# Nanobody design against a HicB family antitoxin

The target was an archaeal type II toxin-antitoxin system HicB family antitoxin, possibly a single domain of it.

Target sequence: MSDGDPTERSSTDPDLPAGWTVWNDEPEGRRILAYRPDVFDGDEFPPACMPTLYVAAGAPNRPASEAEYGTTRVWRVEFFLEPEVELVPARTYDTREEAVAGARELAAEFARGELDYRGAYQVPREEYFDELDELTGE

Starting nanobody, numbered sequentially along the chain: EVKLVESGGGLVQPGGSLRLSCAASGSIASMMLVGWYRQTPGKQRDLVADIFRRIFTNYGDSVKGRFTISRDNTKNTVYLQMNSLKPEDTAVYYCYGADFRFRDYWGQGTQVTVSS

All structures and binding effects described here were computed, and none was measured.

1. The mutant L33→V, F52→N, Y96→L was computed to be unfavorable, and the starting design remained the current lead. In CDR2, F52 had rested against target W23, I32, T52 and Y54, whereas N52 hydrogen-bonded to target E78 in a different pose. V33 in CDR1 left target W23 and only grazed Y54, and position 96 made no stable contact either way. Losing nonpolar bulk around target W23 probably contributed.

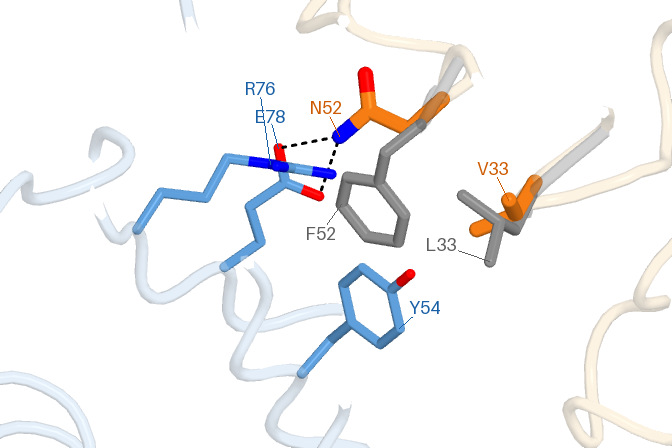
F52→N and L33→V near target Y54, R76 and E78, with the old binder laid onto the new pose; old side chains are gray, new ones orange and target residues blue. Each close-up shows one of several predicted models, with close polar atoms joined by dashes; the text goes by what most predictions agree on, which may be fewer bonds.

2. With D50→N, R53→F and F56→M, all in CDR2, the modelled interaction got much weaker, and no reliable pose emerged. D50 had formed a salt bridge with target R30. R53 had hydrogen-bonded to target T52 and the backbone of A48 and M50, which phenylalanine's side chain cannot do. F56 had lain against target Y54, P60, E78 and F80. Any of these losses could have been responsible.

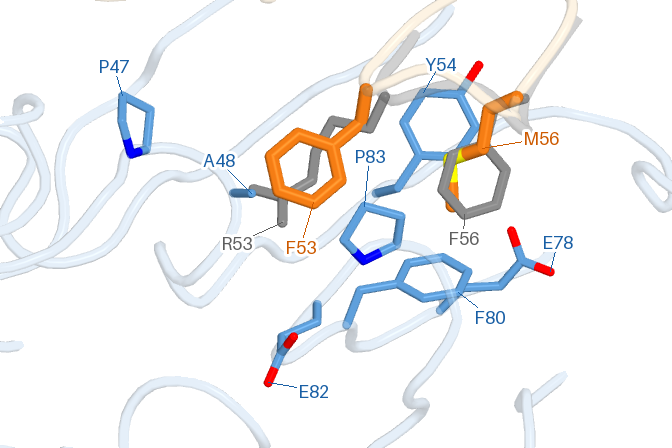
R53→F and F56→M, shown with target A48, Y54, E78 and F80.

3. M32→I, L33→W and N58→R together were expected to hurt badly, and the binder could not be placed with confidence. M32 and L33 had both leaned on target W23, where a branched isoleucine and a bulky tryptophan may have fitted poorly. N58 had touched target R30, so arginine might also have introduced charge repulsion.

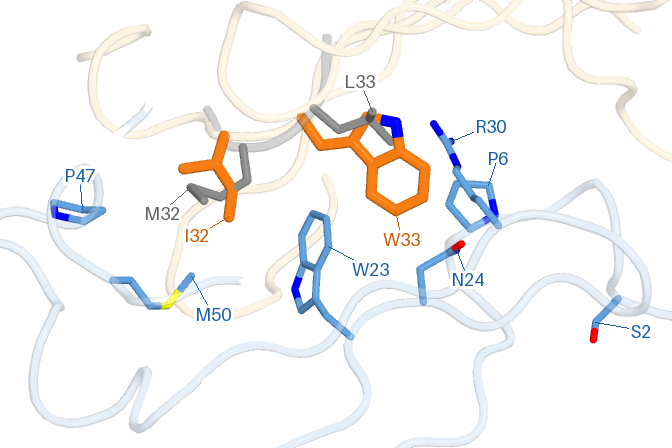
L33→W and M32→I beside target W23 and M50.

4. The mutant F52→W, F100→L, D104→N was computed to be about neutral and was not kept. W52 covered the same target residues as F52, suggesting room for a larger ring. In CDR3, L100 retained target D41 and P47 and added P37 and M50, while N104 only brushed D5 and R9. Binder Y37 reached target P6, but binder R53 stopped packing against target T52.

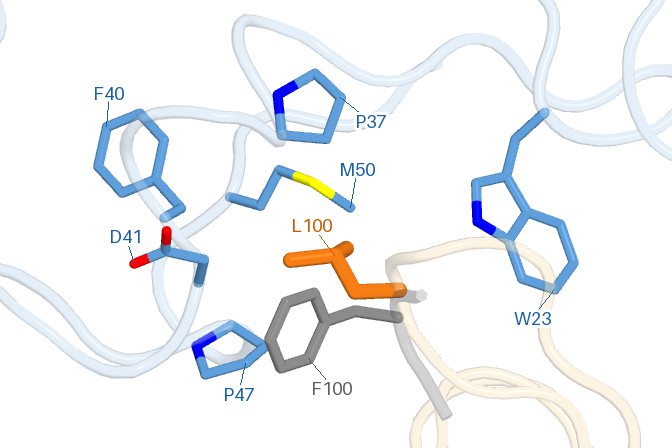
F100→L among target P37, D41, P47 and M50.

5. The modelled interaction got weaker with N58→Y, F100→Y and F102→Y. Y58 stayed against target R30, and Y100 exchanged target D41 for M50. Y102 kept target W23, added S10 and P37, and hydrogen-bonded to T21. In CDR2, however, I55 lost target F80 and F56 lost target E78, so the gains in one loop may have come at another's expense.

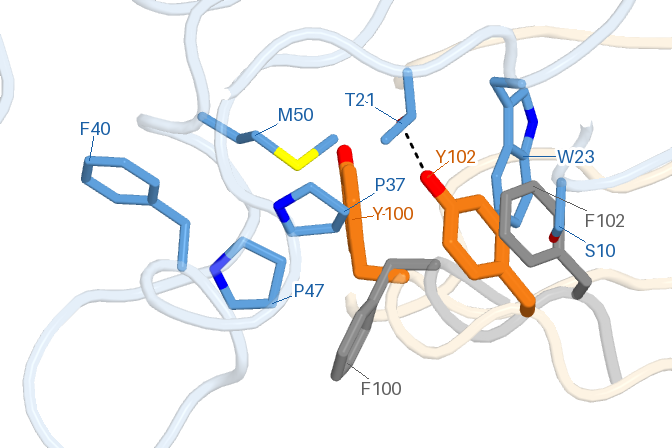
F100→Y and F102→Y with target S10, T21, W23, P47 and M50.

6. A29→S, F100→W and F102→T were computed to be favorable, and this mutant became the current lead. W100 kept target D41 and P47, extended to P37, and made a hydrogen bond from its own backbone to target W23. T102 still touched W23, while position 29 had no lasting contact before or after. A larger ring at 100 beside a smaller neighbor plausibly seated CDR3 better, though neither substitution was tried alone.

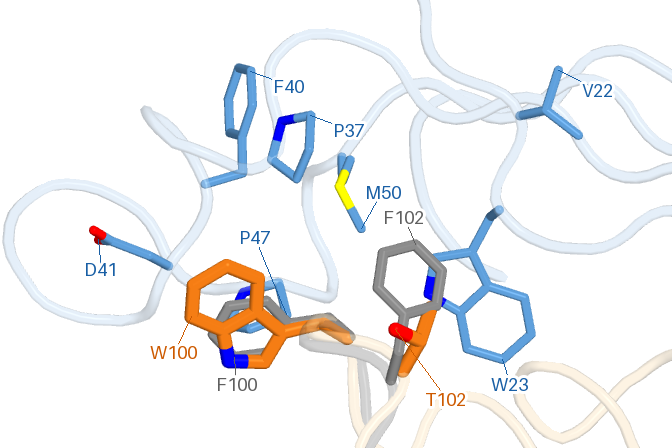
F100→W and F102→T near target W23, P37, D41 and P47.

7. The combination L33→M, N58→D, T102→E was expected to hurt and was dropped. M33 and E102 both maintained contact with target W23. D58 gained a salt bridge to target R30 but also sat close to the negatively charged E26. That repulsion, or the cost of holding a glutamate against an aromatic ring, may have outweighed the new bridge.

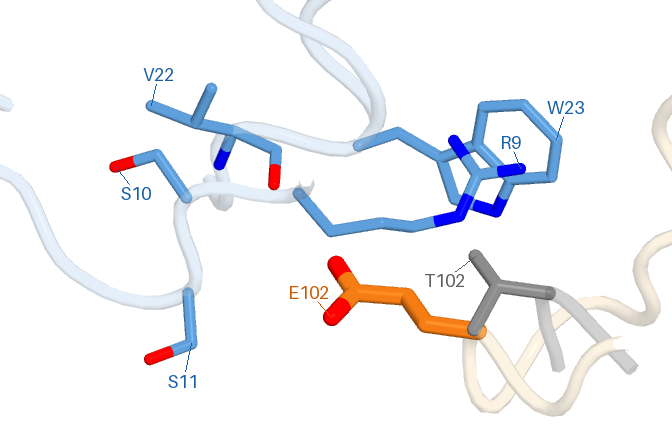
T102→E alongside target R9, S10 and W23.

8. I55→R alone made the modelled interaction stronger and was carried forward. Isoleucine had packed against target F80 and P83, with a backbone hydrogen bond to N61. Arginine gave up that bond but kept the packing, formed salt bridges with target E78 and E86, and hydrogen-bonded to the P83 backbone. Binder F52 and R53 also reached target F80, and R53 bonded to the backbone of target L81. Arginine's long stem and charged tip seemed well matched to a nonpolar patch edged by acids.

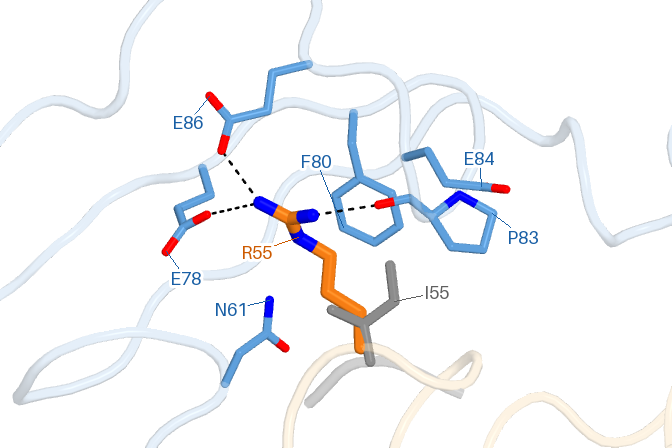
I55→R with target E78, F80, P83 and E86.

9. F52→H, F56→L and T102→I were computed to be strongly unfavorable, leaving no trustworthy pose. In the current lead, both phenylalanines touched target Y54 and F80, and T102 lay against target R9, S10 and W23. A more polar ring at 52 and no ring at 56 may have undermined CDR2 packing, though the lost hydroxyl at 102 could also have mattered.

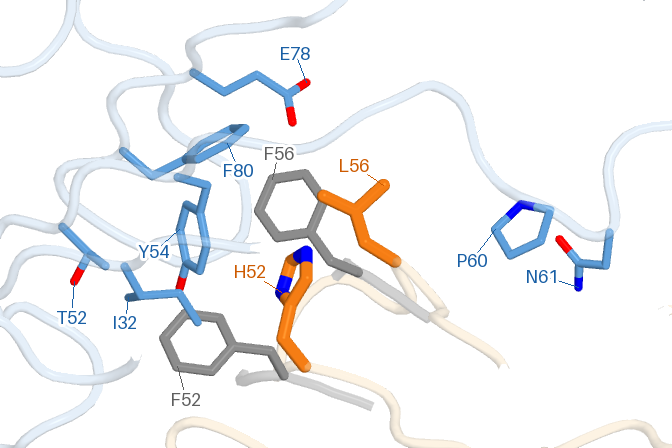
F52→H and F56→L near target I32, T52, Y54 and F80.

10. The modelled interaction got far weaker for D50→T, F56→S, Y96→N, and no dependable complex was predicted. Threonine could not preserve the salt bridge to target R30, and serine was presumably too small to cover target Y54 and F80. Y96 had by now come to lie against target P6 and R9, hydrogen-bonding to the latter, so it too had contacts to lose.

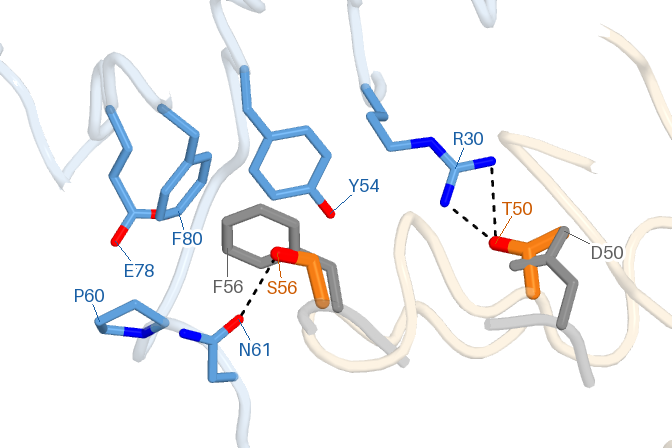
F56→S and D50→T with target R30, Y54, E78 and F80.

11. The mutant S30→I, L33→M, T102→S was expected to help and became the current lead. I30 merely skimmed target P47, and M33 rested on target W23 as leucine had. S102 kept its packing while adding hydrogen bonds to target R9, including a backbone-to-backbone one, and to the W23 backbone. Binder W100 gained target M50 and a bond to the P37 backbone, and binder R103 reached target E8. The smaller serine may have let CDR3 settle closer, although its contribution was not isolated.

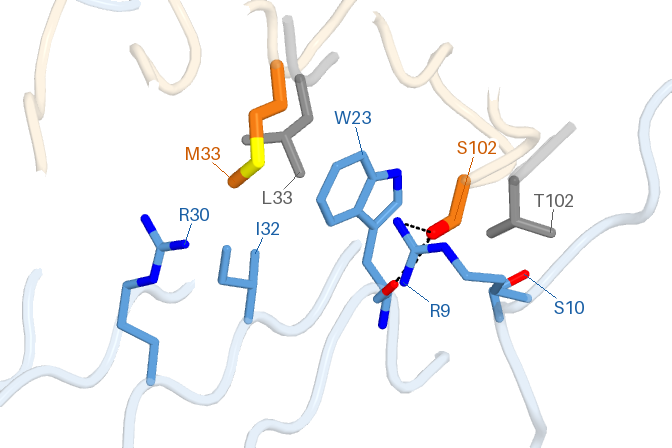
T102→S and L33→M beside target R9, S10 and W23.

12. D50→Y, D99→Y and Y105→L were computed to be highly unfavorable, and no convincing pose was found. Tyrosine at 50 replaced the acidic partner of target R30 with a large neutral ring. In CDR3, the backbone of D99 had hydrogen-bonded to target W23, and Y105 had touched target P6. Every mutant that replaced D50 fared very poorly, but each also carried other substitutions.

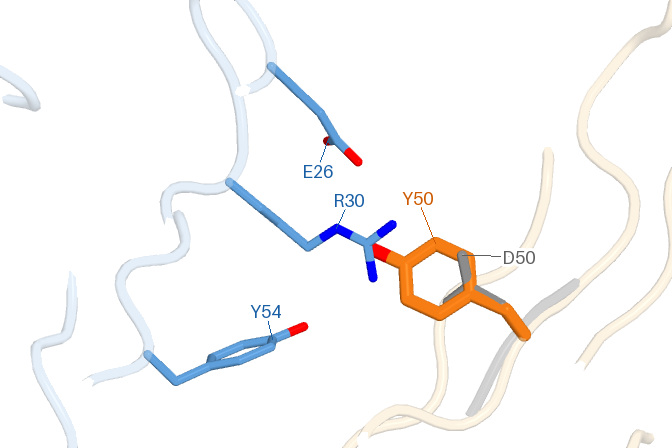
D50→Y near target E26, R30 and Y54, with the mutant laid onto the earlier design's pose.

13. With F56→W, S102→V and D104→E, the modelled interaction got weaker. W56 kept its packing and added a hydrogen bond to target E78, and E104 retained the salt bridge to target R9 but not the packing. V102 stayed in contact but lost serine's hydrogen bonds to target R9 and W23. Binder F52 and R53 also slipped off target F80, and R55 lost target E86, perhaps because the larger W56 displaced CDR2.

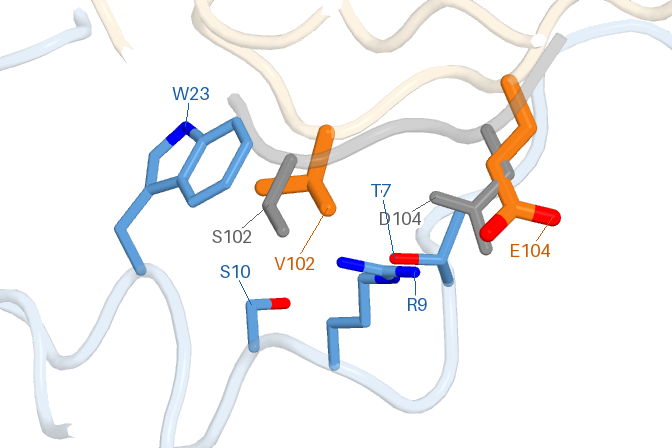
S102→V and D104→E with target R9, S10 and W23.

14. The single substitution R101→N was expected to make little difference and was not adopted. R101 had packed against target E8 and P37, formed a salt bridge with E8, and hydrogen-bonded through its backbone to target S10. N101 made only glancing contact with target W23 and P37, and binder residues 102 to 104 lost some contacts with target E8 and R9. The contacts did not explain why these losses cost so little.

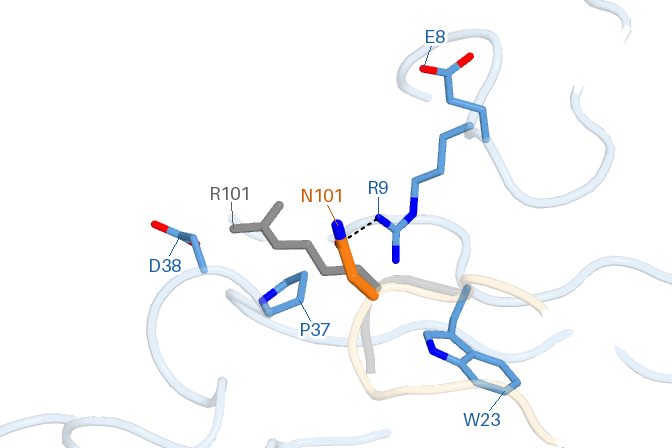
R101→N near target E8, W23 and P37.

15. M32→L, F56→E and W100→R were expected to hurt, and the current lead stood. L32 kept target W23 but lost M50. E56 formed a salt bridge with target R76, yet left F80 and sat near the like charge of E78. R100 preserved tryptophan's hydrogen bonds but no longer covered target P47 or M50. Reduced nonpolar contact at all three positions was a plausible cause.

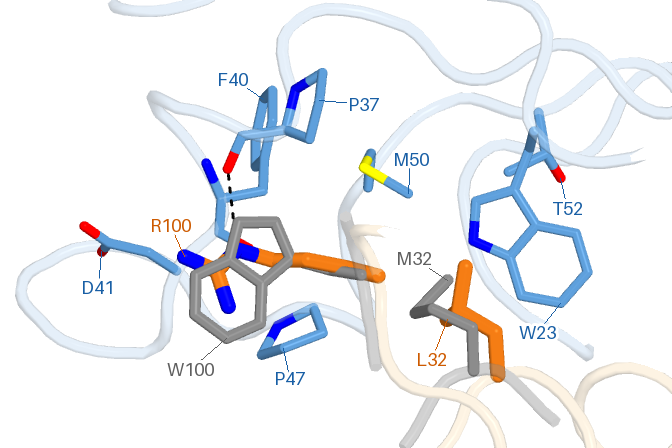
W100→R and M32→L among target W23, P37, P47 and M50.

16. The mutant M33→K, R55→H, D104→V made the modelled interaction much weaker and yielded no credible pose. Lysine put a charge where methionine had met target W23. Histidine, shorter and mostly neutral, was unlikely to bridge target E78 and E86 as R55 had, and valine could not pair with target R9. Their separate effects could not be told apart.

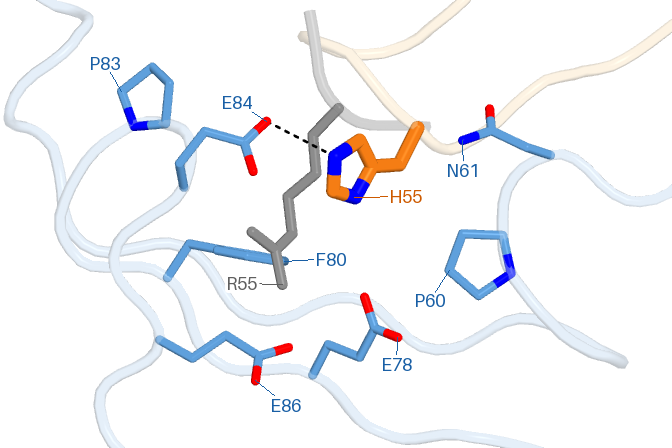
R55→H with target E78, F80, P83 and E86.

17. N58→K left the modelled interaction essentially unchanged, and asparagine was retained. K58 still touched target R30 and gained a salt bridge to target E26, but its positive charge now lay close to that of R30. Attraction and repulsion probably offset each other, in a mirror image of the contacts made by D58 in mutant 7.

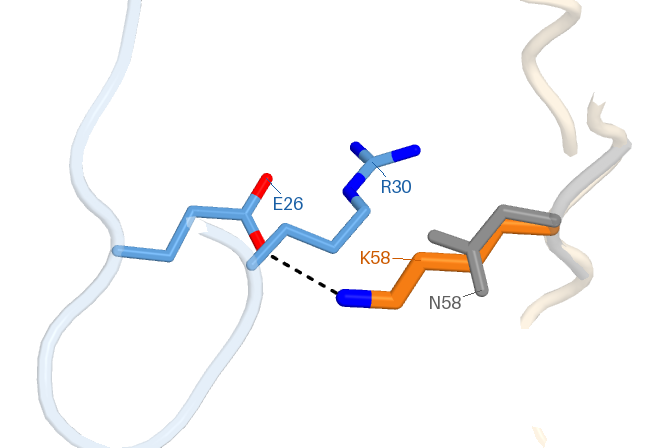
N58→K beside target E26 and R30.

18. S102→F was computed to be unfavorable and was discarded. Phenylalanine packed against target S10 and W23 but lost contact with R9 and all of serine's hydrogen bonds, and binder D104 stopped packing against target R9. This lone substitution supported the inference that a small hydroxyl-bearing residue suited the site better than a ring.

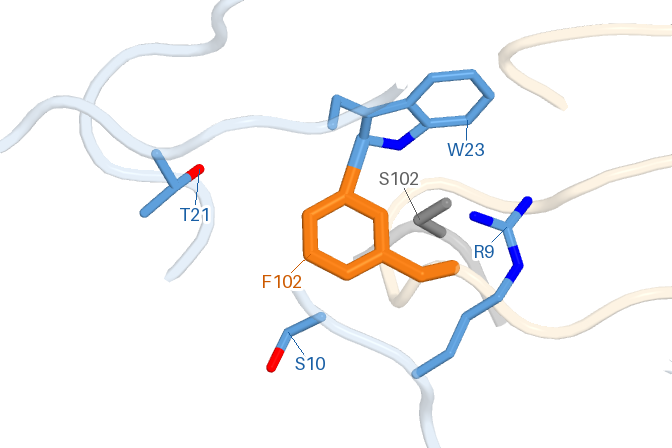
S102→F near target R9, S10 and W23.

The best design overall was mutant 11, which carried A29→S, S30→I, L33→M, I55→R, F100→W and F102→S. Its modelled interaction was far stronger than that of the starting nanobody, and its interface was predicted with confidence.

Final sequence: EVKLVESGGGLVQPGGSLRLSCAASGSISIMMMVGWYRQTPGKQRDLVADIFRRRFTNYGDSVKGRFTISRDNTKNTVYLQMNSLKPEDTAVYYCYGADWRSRDYWGQGTQVTVSS

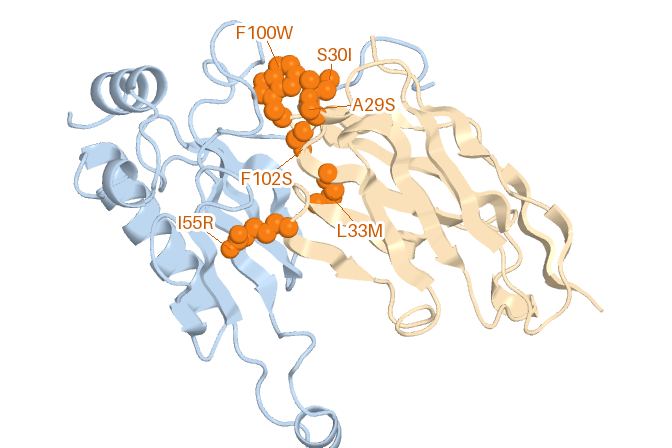
The whole final complex, with the target pale blue, the binder pale orange and side chains that differ from the start as orange spheres.

The predictions favored a binder that surrounded target W23 with nonpolar side chains, here M32, M33, F52 and A98, and kept aromatic rings at 52 and 56 against target Y54 and F80. They also favored matched charges: arginine at 55 for target E78 and E86 and, less certainly, aspartates at 50 and 104 for target R30 and R9. Binder R53 supplied hydrogen bonds to target T52 and the nearby backbone. In CDR3, the preferred combination was tryptophan at 100, over target P37, P47 and M50, with serine at 102 bonding to target R9 and W23.

The predictions argued against phenylalanine in place of S102 and, on evidence from combined substitutions only, against removing the rings at 52 and 56, replacing D50, or placing charges against target W23. Lysine at 58, between opposite target charges, brought no predicted gain, and position 101 tolerated losing its salt bridge. The computed benefit of a charged residue was clearest at 55, where it also preserved the existing packing.